# Side-chain swaps in a minibinder against acyl-CoA thioester hydrolase

The target is an acyl-CoA thioester hydrolase from Alphaproteobacteria.

Target sequence: MAGIVYYANYLKFIERARSEWVRSLGVDQRQLKDEAGVVFAVRRIEADYLAPARFEDELTVTTALHAVTPARLVLDQTVSRADAALFQARVTLVAMDGRGAPVRLPAALRAAL

Starting binder: METRIEKKLKKLRKESPDGIYEILPPMEEPEDGLMAEAARAIYKDPKTGEWVRDFKYIIRLIQ

Here is the predicted structure of the unmutated complex.
């Protein structure tokens, strides 16, 4: 029995990819939260659902920097099967403090980019 | 026994030996019968010269 992976799971796949992308830059998100009270939050996702993923598919999530400012990080993320894109998104991240107010991106993140 | 994602990382490592390749904990959604193996691959794209982030998921029914 073959099933289609529900398309909402694409958001989970790219979220996992973003967490690992940030970690690869040397940014420890747990430490940032614990010591500064700062977390990253998604401000906006613009996405194209191009084709369904199916069970047994081998998927690749590619994360690329589109833009960075002192306040915002914009990433382009693609979920693909072989050379075919199944899902494409442009994701805008902001940093927020413990009250939910926007703050500047951590200097360590900006320096790594 | 070598998993599909391990085989893929071996291939990527041959193509980009200076990359970083790591097996990650799987994603599981038992209510949907979903299990996905995960890995990260960080390698230099030969066309652009920029570092690329790839994550691999192999989706398996649990039931």
């Amino acid at each position: 029995m073959a099933g289609i992976v529900y398309y909402a799971n694409y958001l989970k796949f790219i979220e996992r990819a973003r967490s690992e992308w940030v970690r690869s830059l040397g940014v420890d998100q747990r430490q940032l939260k614990d010591e500064a009270g700062v977390v990253f939050a998604v401000r906006r996702i613009e996405a194209d659902y191009l084709a369904p993923a199916r069970f047994e598919d081998e998927l690749t999530v590619t994360t690329a920097l589109h833009a960075v400012t002192p306040a915002r990080l914009v990433l382009d993320q693609t979920v693909s099967r072989a050379d075919a894109a199944l899902f494409q998104a442009r994701v805008t991240l902001v940093a927020m403090d413990g009250r939910g107010a926007p703050v500047r991106l951590p200097a360590a993140l900006r320096a790594a980019l | 026994m070598e998993t599909r994602i391990e085989k893929k990382l071996k291939k990527l490592r041959k193509e980009s030996p200076d990359g970083i390749y790591e097996i990650l904990p799987p994603m599981e959604e038992p209510e949907d019968g979903l299990m996905a193996e995960a890995a990260r691959a960080i390698y230099k794209d030969p066309k652009t010269g920029e570092w690329v982030r790839d994550f691999k998921y192999i989706i398996r029914l649990i039931q």

Every structure and binding effect below is computed, so however reasonable it looks, it is a prediction and not a measurement.

## R60Y

Binder Arg60, on strand 4, only grazes target Phe55 and Glu56. With tyrosine there, predicted affinity increases, and this mutant becomes the parent sequence. The ring merely brushes target Phe55, so the benefit may be indirect: binder Lys8 and Ile58 both gain contact with target Glu58, although binder Ile59 loses target Val5.

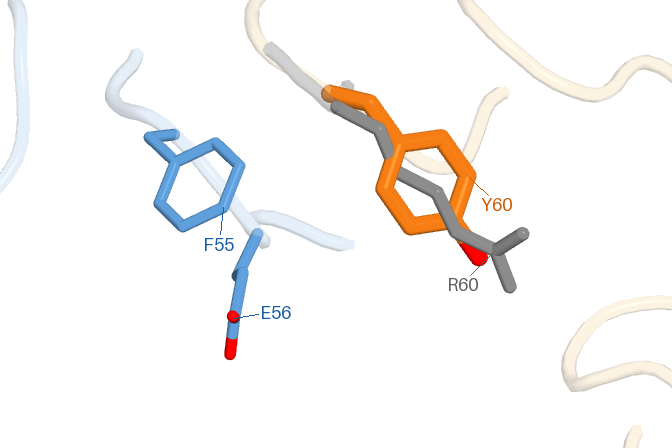
R60Y beside target Phe55 and Glu56, with the old side chain gray, the new one orange and the target's residues blue. In every panel, a dashed line is a polar contact in that particular model; the text follows the consensus of the predictions, so the two can differ.

## R40E

On strand 3, binder Arg40 forms a salt bridge with target Glu20 but sits near the like-charged target Arg23. Reversing its charge is predicted to weaken binding, so arginine stays. Glutamate pairs with target Arg23 and now lies close to target Glu20, trading one repulsion for another. Contacts lost at binder Arg4, Asp54 and Ile58 may tip the balance.

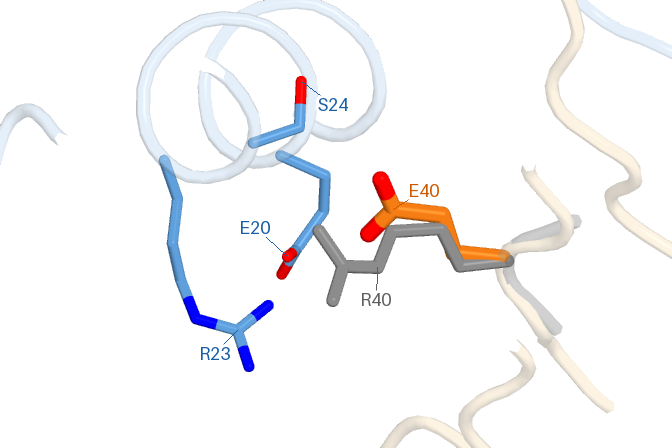
R40E with target Glu20, Arg23 and Ser24.

## I58R

Binder Ile58, on strand 4, rests against target Glu58. The arginine mutant is expected to be a far weaker binder and is dropped. Despite the opposite charges, no reliable bound arrangement emerges. Possibly the strand needs isoleucine, whose beta-branched shape favors an extended backbone.

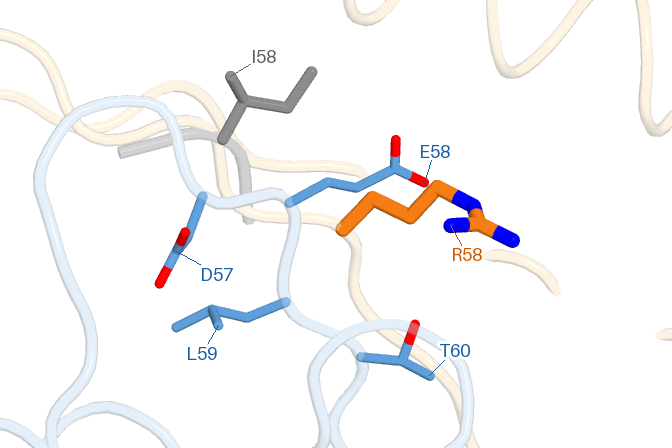
I58R laid onto the parent's pose, with target Asp57, Glu58, Leu59 and Thr60.

## L61K

Near the end of strand 4, binder Leu61 lies against target Phe55. Lysine is predicted to strengthen binding greatly and joins the parent sequence. It keeps that contact, while binder Arg4 gains a salt bridge to target Glu58 and a few contacts disappear, including binder Arg40's bridge to target Glu20. Lysine's hydrocarbon stem may replace leucine while its charge suits the target's acidic stretch from Glu56 to Glu58.

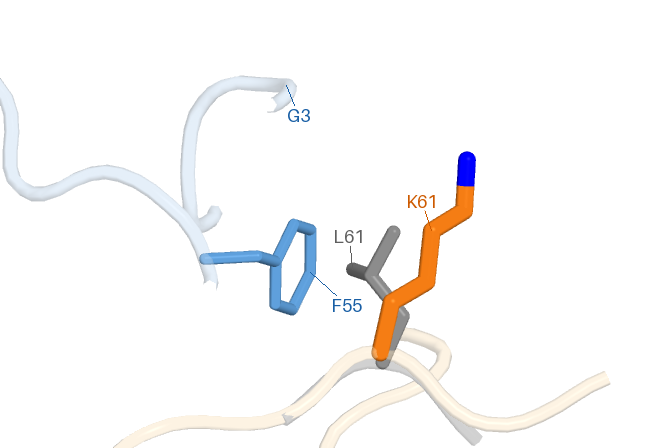
L61K with target Gly3 and Phe55.

## Y57L

Binder Tyr57, midway along strand 4, touches target Phe13 and Val61, hydrogen-bonds to the backbone of that Phe13, and pairs backbones with target Leu59. The leucine mutant is predicted to bind better and is carried forward. It keeps the Phe13 packing and the backbone pairing, while binder Met27 reaches target Arg16 and binder Asp32 engages target Asn9 and Lys12. A smaller side chain may let the binder settle closer to the target's helix.

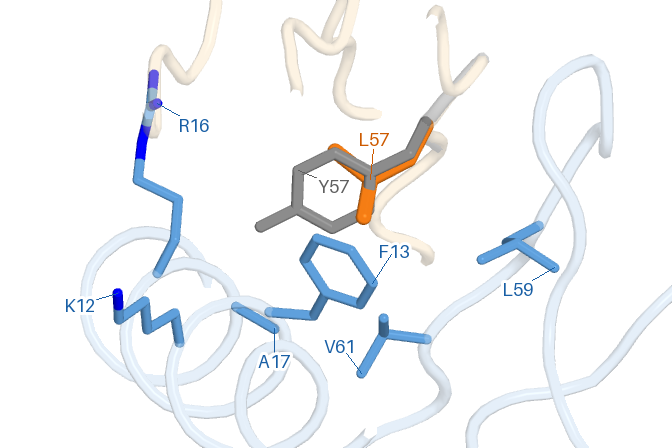
Y57L among target Phe13, Arg16, Leu59 and Val61.

## F55D

Binder Phe55, also on strand 4, nestles among target Arg16, Ala17, Glu20 and Val61, pairing backbones with the last. Predicted affinity decreases sharply with aspartate, and the swap is discarded. The new residue holds no lasting contact, probably because a short, charged group cannot fill the ring's space and is costly to bury.

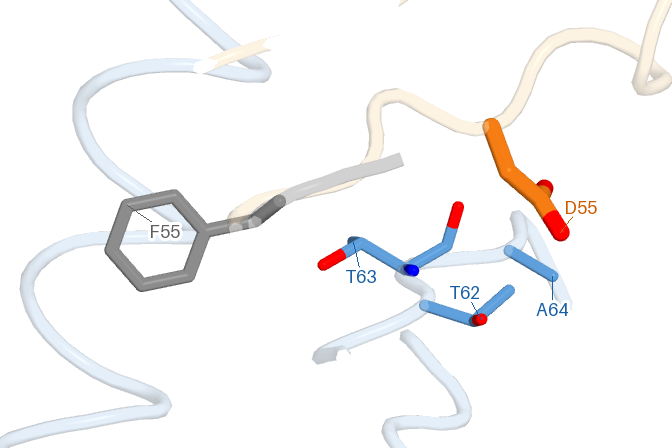
F55D with the old binder laid onto the new pose, near target Thr62, Thr63 and Ala64.

## G33L

Binder Gly33, on strand 3, makes only glancing contact with target Phe55. With leucine, the design is predicted to bind worse, so glycine remains. The binder docks differently and leucine finds no steady partner. The position may need glycine's small size or backbone freedom.

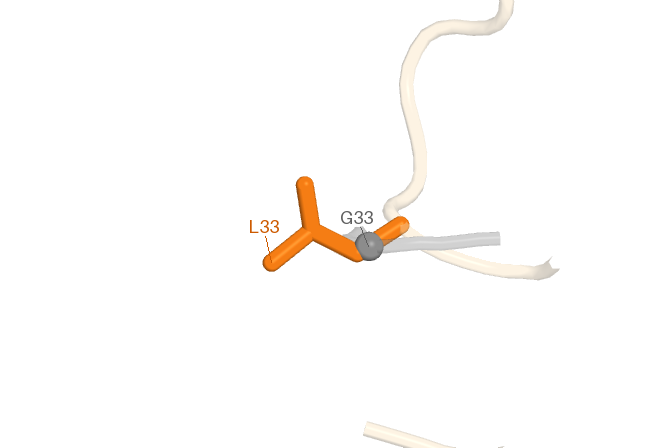
G33L with the old binder overlaid on the new pose and no target residue close enough to draw.

## P25R

Binder Pro25, in a loop, hydrogen-bonds through its backbone to target Arg16. Arginine leaves predicted affinity about the same, and the parent sequence stands. The bond survives, which fits a contact that does not rely on the side chain.

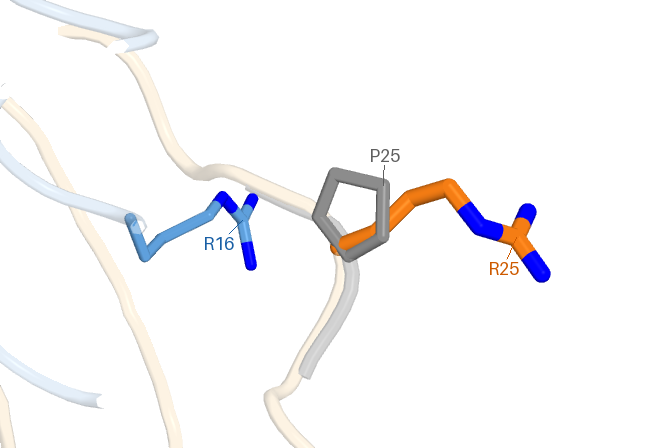
P25R next to target Arg16.

## M27P

From strand 2, binder Met27 lies across target Lys12, Phe13 and Arg16. The proline mutant is predicted to bind about equally well and is not adopted. It sits differently, with proline against target Glu20, so the tie does not show that proline can do methionine's job.

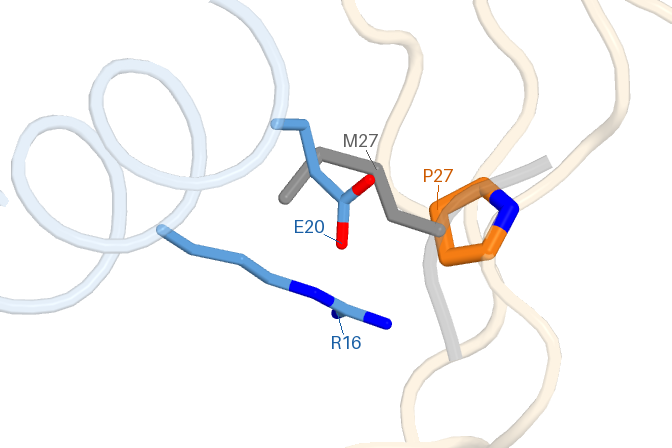
M27P with the old binder placed on the new pose, beside target Arg16 and Glu20.

## P26D

Binder Pro26, another loop residue, just skims target Arg16. Swapping in aspartate is predicted to weaken binding severely, and proline is retained. The contact remains marginal and does not explain the drop. Proline's rigidity may be what holds this loop in shape.

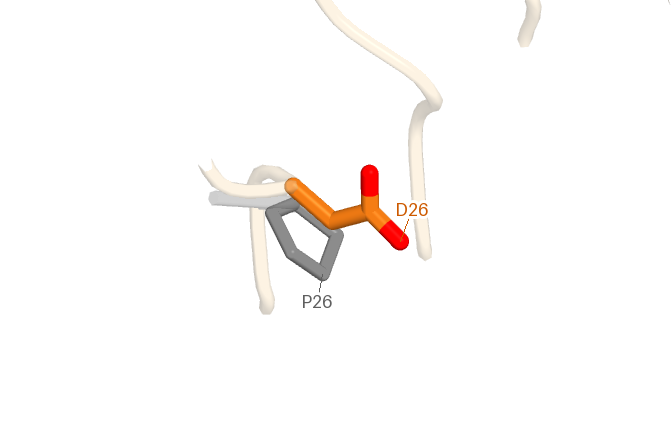
P26D, with no target residue near enough to draw.

## I59R

Binder Ile59, on strand 4, tucks against target Phe13, Phe55 and Leu59 and pairs backbones with target Glu56 and Asp57. With arginine, predicted affinity decreases steeply, so the parent sequence is unchanged. Arginine still touches target Phe13, but its backbone pairing moves to target Leu59, and binder Arg4 and Glu29 lose salt bridges. The hydrophobic patch probably cannot accommodate a charge without shifting the strand.

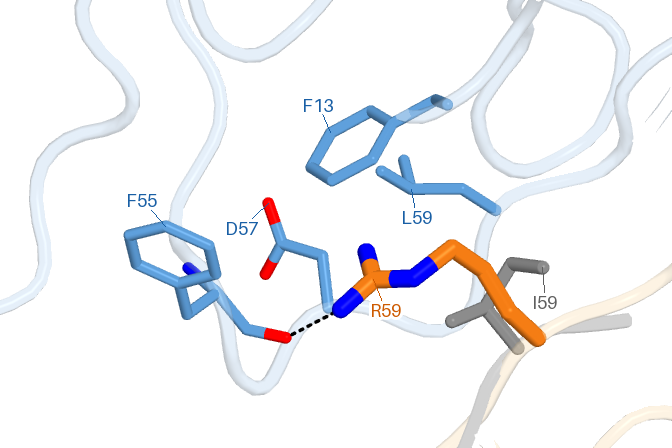
I59R with the old binder laid onto the new pose, among target Phe13, Phe55, Asp57 and Leu59.

## L57W

Binder Leu57 contacts target Phe13 and pairs backbones with target Leu59. The tryptophan mutant is expected to be a much weaker binder and is set aside. The indole only brushes target Thr60 and Val61, and binder Met27, Asp32 and Phe55 each lose some packing. With leucine ahead of tyrosine and well ahead of tryptophan, space here looks limited.

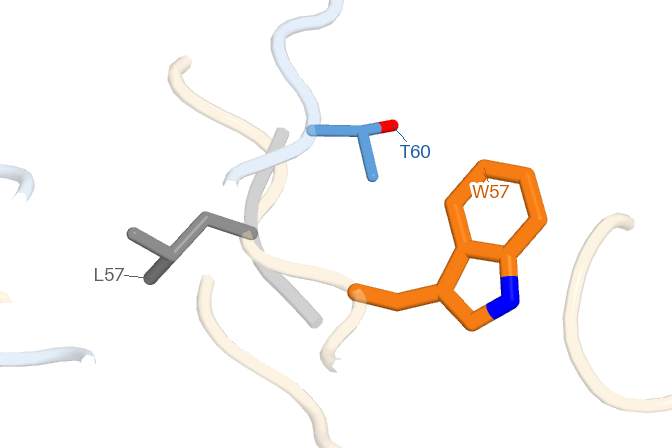
L57W with the old binder overlaid on the new pose, near target Thr60.

## F55Y

This swap adds a hydroxyl to binder Phe55, the ring lying among target Arg16, Ala17, Glu20 and Val61. Predicted affinity is essentially unchanged, and phenylalanine stays. Tyrosine preserves all that packing and the backbone pairing, suggesting that the ring is what matters. New contacts from binder Lys47 to target Asp83 and binder Asp54 to target Thr62 bring no evident advantage.

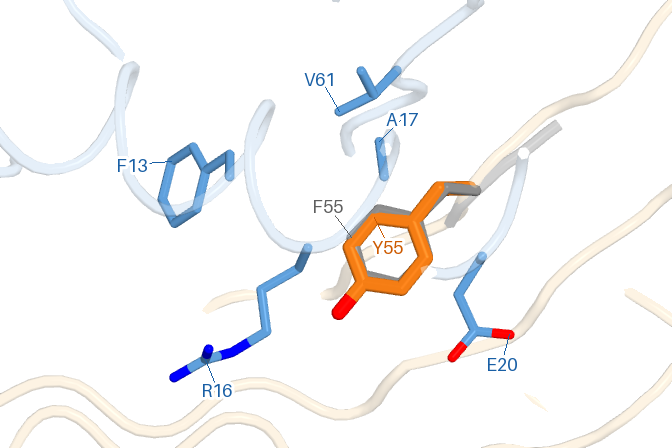
F55Y among target Phe13, Arg16, Ala17, Glu20 and Val61.

## F55K

Here lysine replaces binder Phe55, whose neighbors include both the acidic Glu20 and the basic Arg16 of the target. The mutant is predicted to bind far worse and is dropped. It has no dependable pose to inspect, but since either charge fares badly while tyrosine is tolerated, the site appears to prefer an uncharged ring.

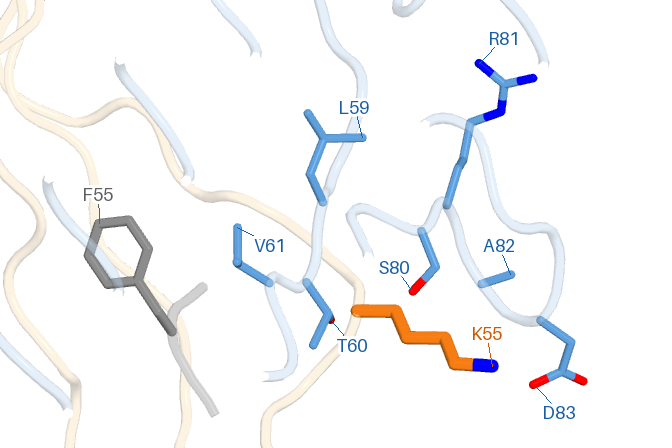
F55K laid onto the parent's pose, with target Leu59 to Val61 and Ser80 to Asp83.

## M27S

Serine takes the place of binder Met27, which spans target Lys12, Phe13 and Arg16. Predicted affinity decreases, so methionine is kept. The binder repositions, and serine hydrogen-bonds to target Glu20. Proline also changes the pose but at no cost, so the loss of nonpolar surface may be the difference.

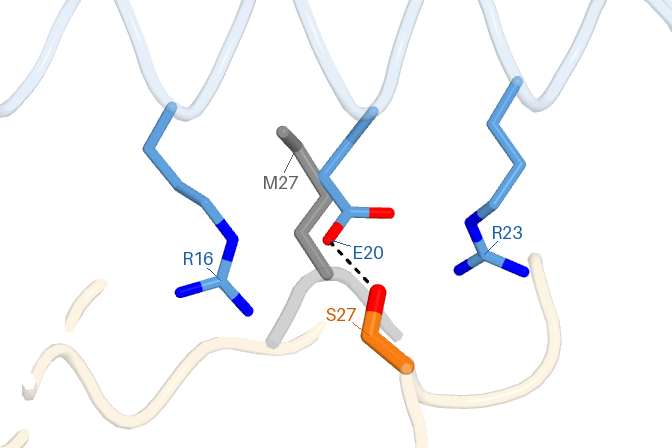
M27S with the old binder placed on the new pose, near target Arg16, Glu20 and Arg23.

## D32Y

Binder Asp32, in a loop, touches target Tyr6, packs against and hydrogen-bonds to target Asn9, and forms a salt bridge with target Lys12. The tyrosine mutant is expected to be a comparable binder and is not taken forward. It keeps the packing but loses both polar links. The larger ring may compensate, as may new contacts from binder Lys47 to target Asp83 and binder Arg53 to target Leu25.

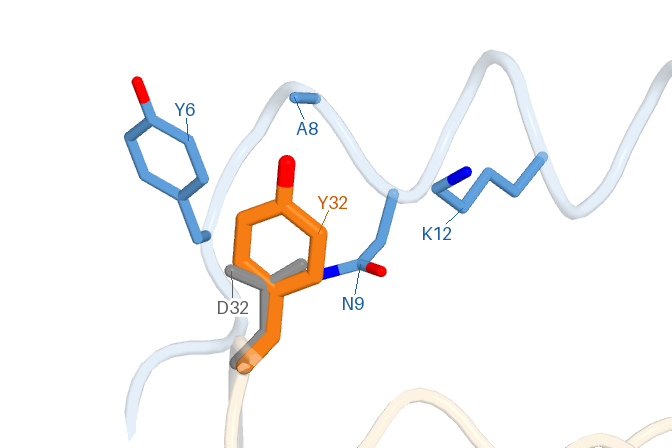
D32Y with target Tyr6, Ala8, Asn9 and Lys12.

## L24F

Binder Leu24 leans from its loop onto target Glu20. Phenylalanine is predicted to weaken binding greatly, so leucine stays. The ring ends up against target Ser24 in a different pose, perhaps because it is too bulky for leucine's spot.

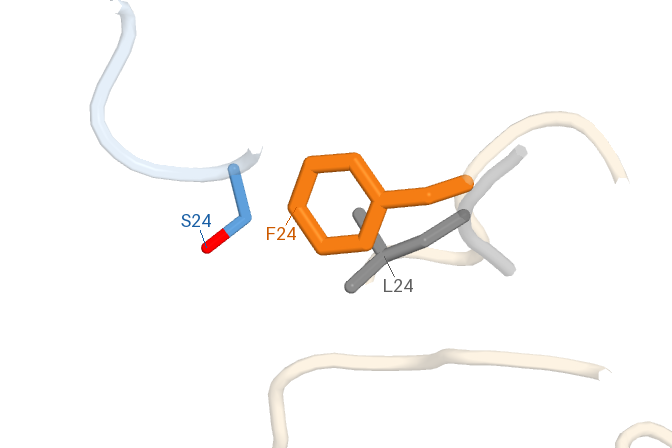
L24F with the old binder laid onto the new pose, beside target Ser24.

## R60Y/L61K/Y57L and what the target wants

The best design overall is R60Y/L61K/Y57L, which is predicted to bind far better than the starting binder, with a confidently modelled interface.

Final binder: METRIEKKLKKLRKESPDGIYEILPPMEEPEDGLMAEAARAIYKDPKTGEWVRDFKLIIYKIQ

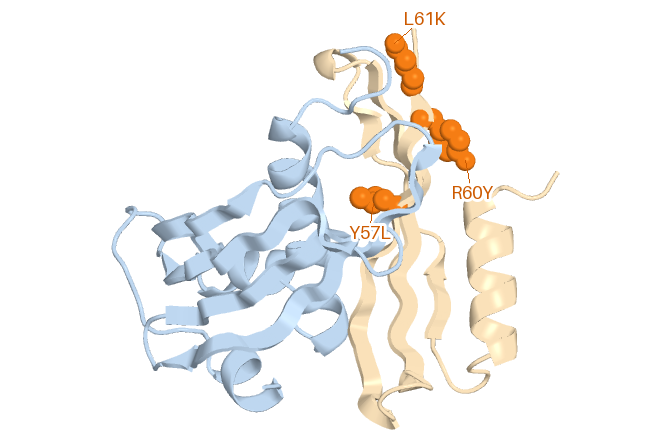
The final complex, with the target pale blue, the binder pale orange and the R60Y/L61K/Y57L side chains as orange spheres.

The predictions favor a binder whose strand 4 pairs backbones with the target strand from Glu56 to Val61 and presents hydrophobic side chains to the neighboring surface. On the binder, that means an aromatic ring at 55, a moderately sized leucine at 57, and isoleucine at 59 against the target's Phe13, Phe55 and Leu59. Binder Ile58, Tyr60 and Lys61 are each preferred to the alternative tried.

Around this core, the favored model has binder Leu24, Met27 and Leu34 covering the target's helix. Salt bridges line the edges: binder Arg4 and Lys8 meet the target's acidic strand, binder Glu29 and Asp32 meet target Lys12, and binder Glu22 meets target Arg23. Binder positions 25 and 32 show some tolerance.

The predictions argue against charge at binder positions 55, 58 and 59, extra bulk at 24, 33 and 57, serine at 27 and glutamate at 40. They also favor keeping binder Pro26 and Gly33, even though these hardly touch the target.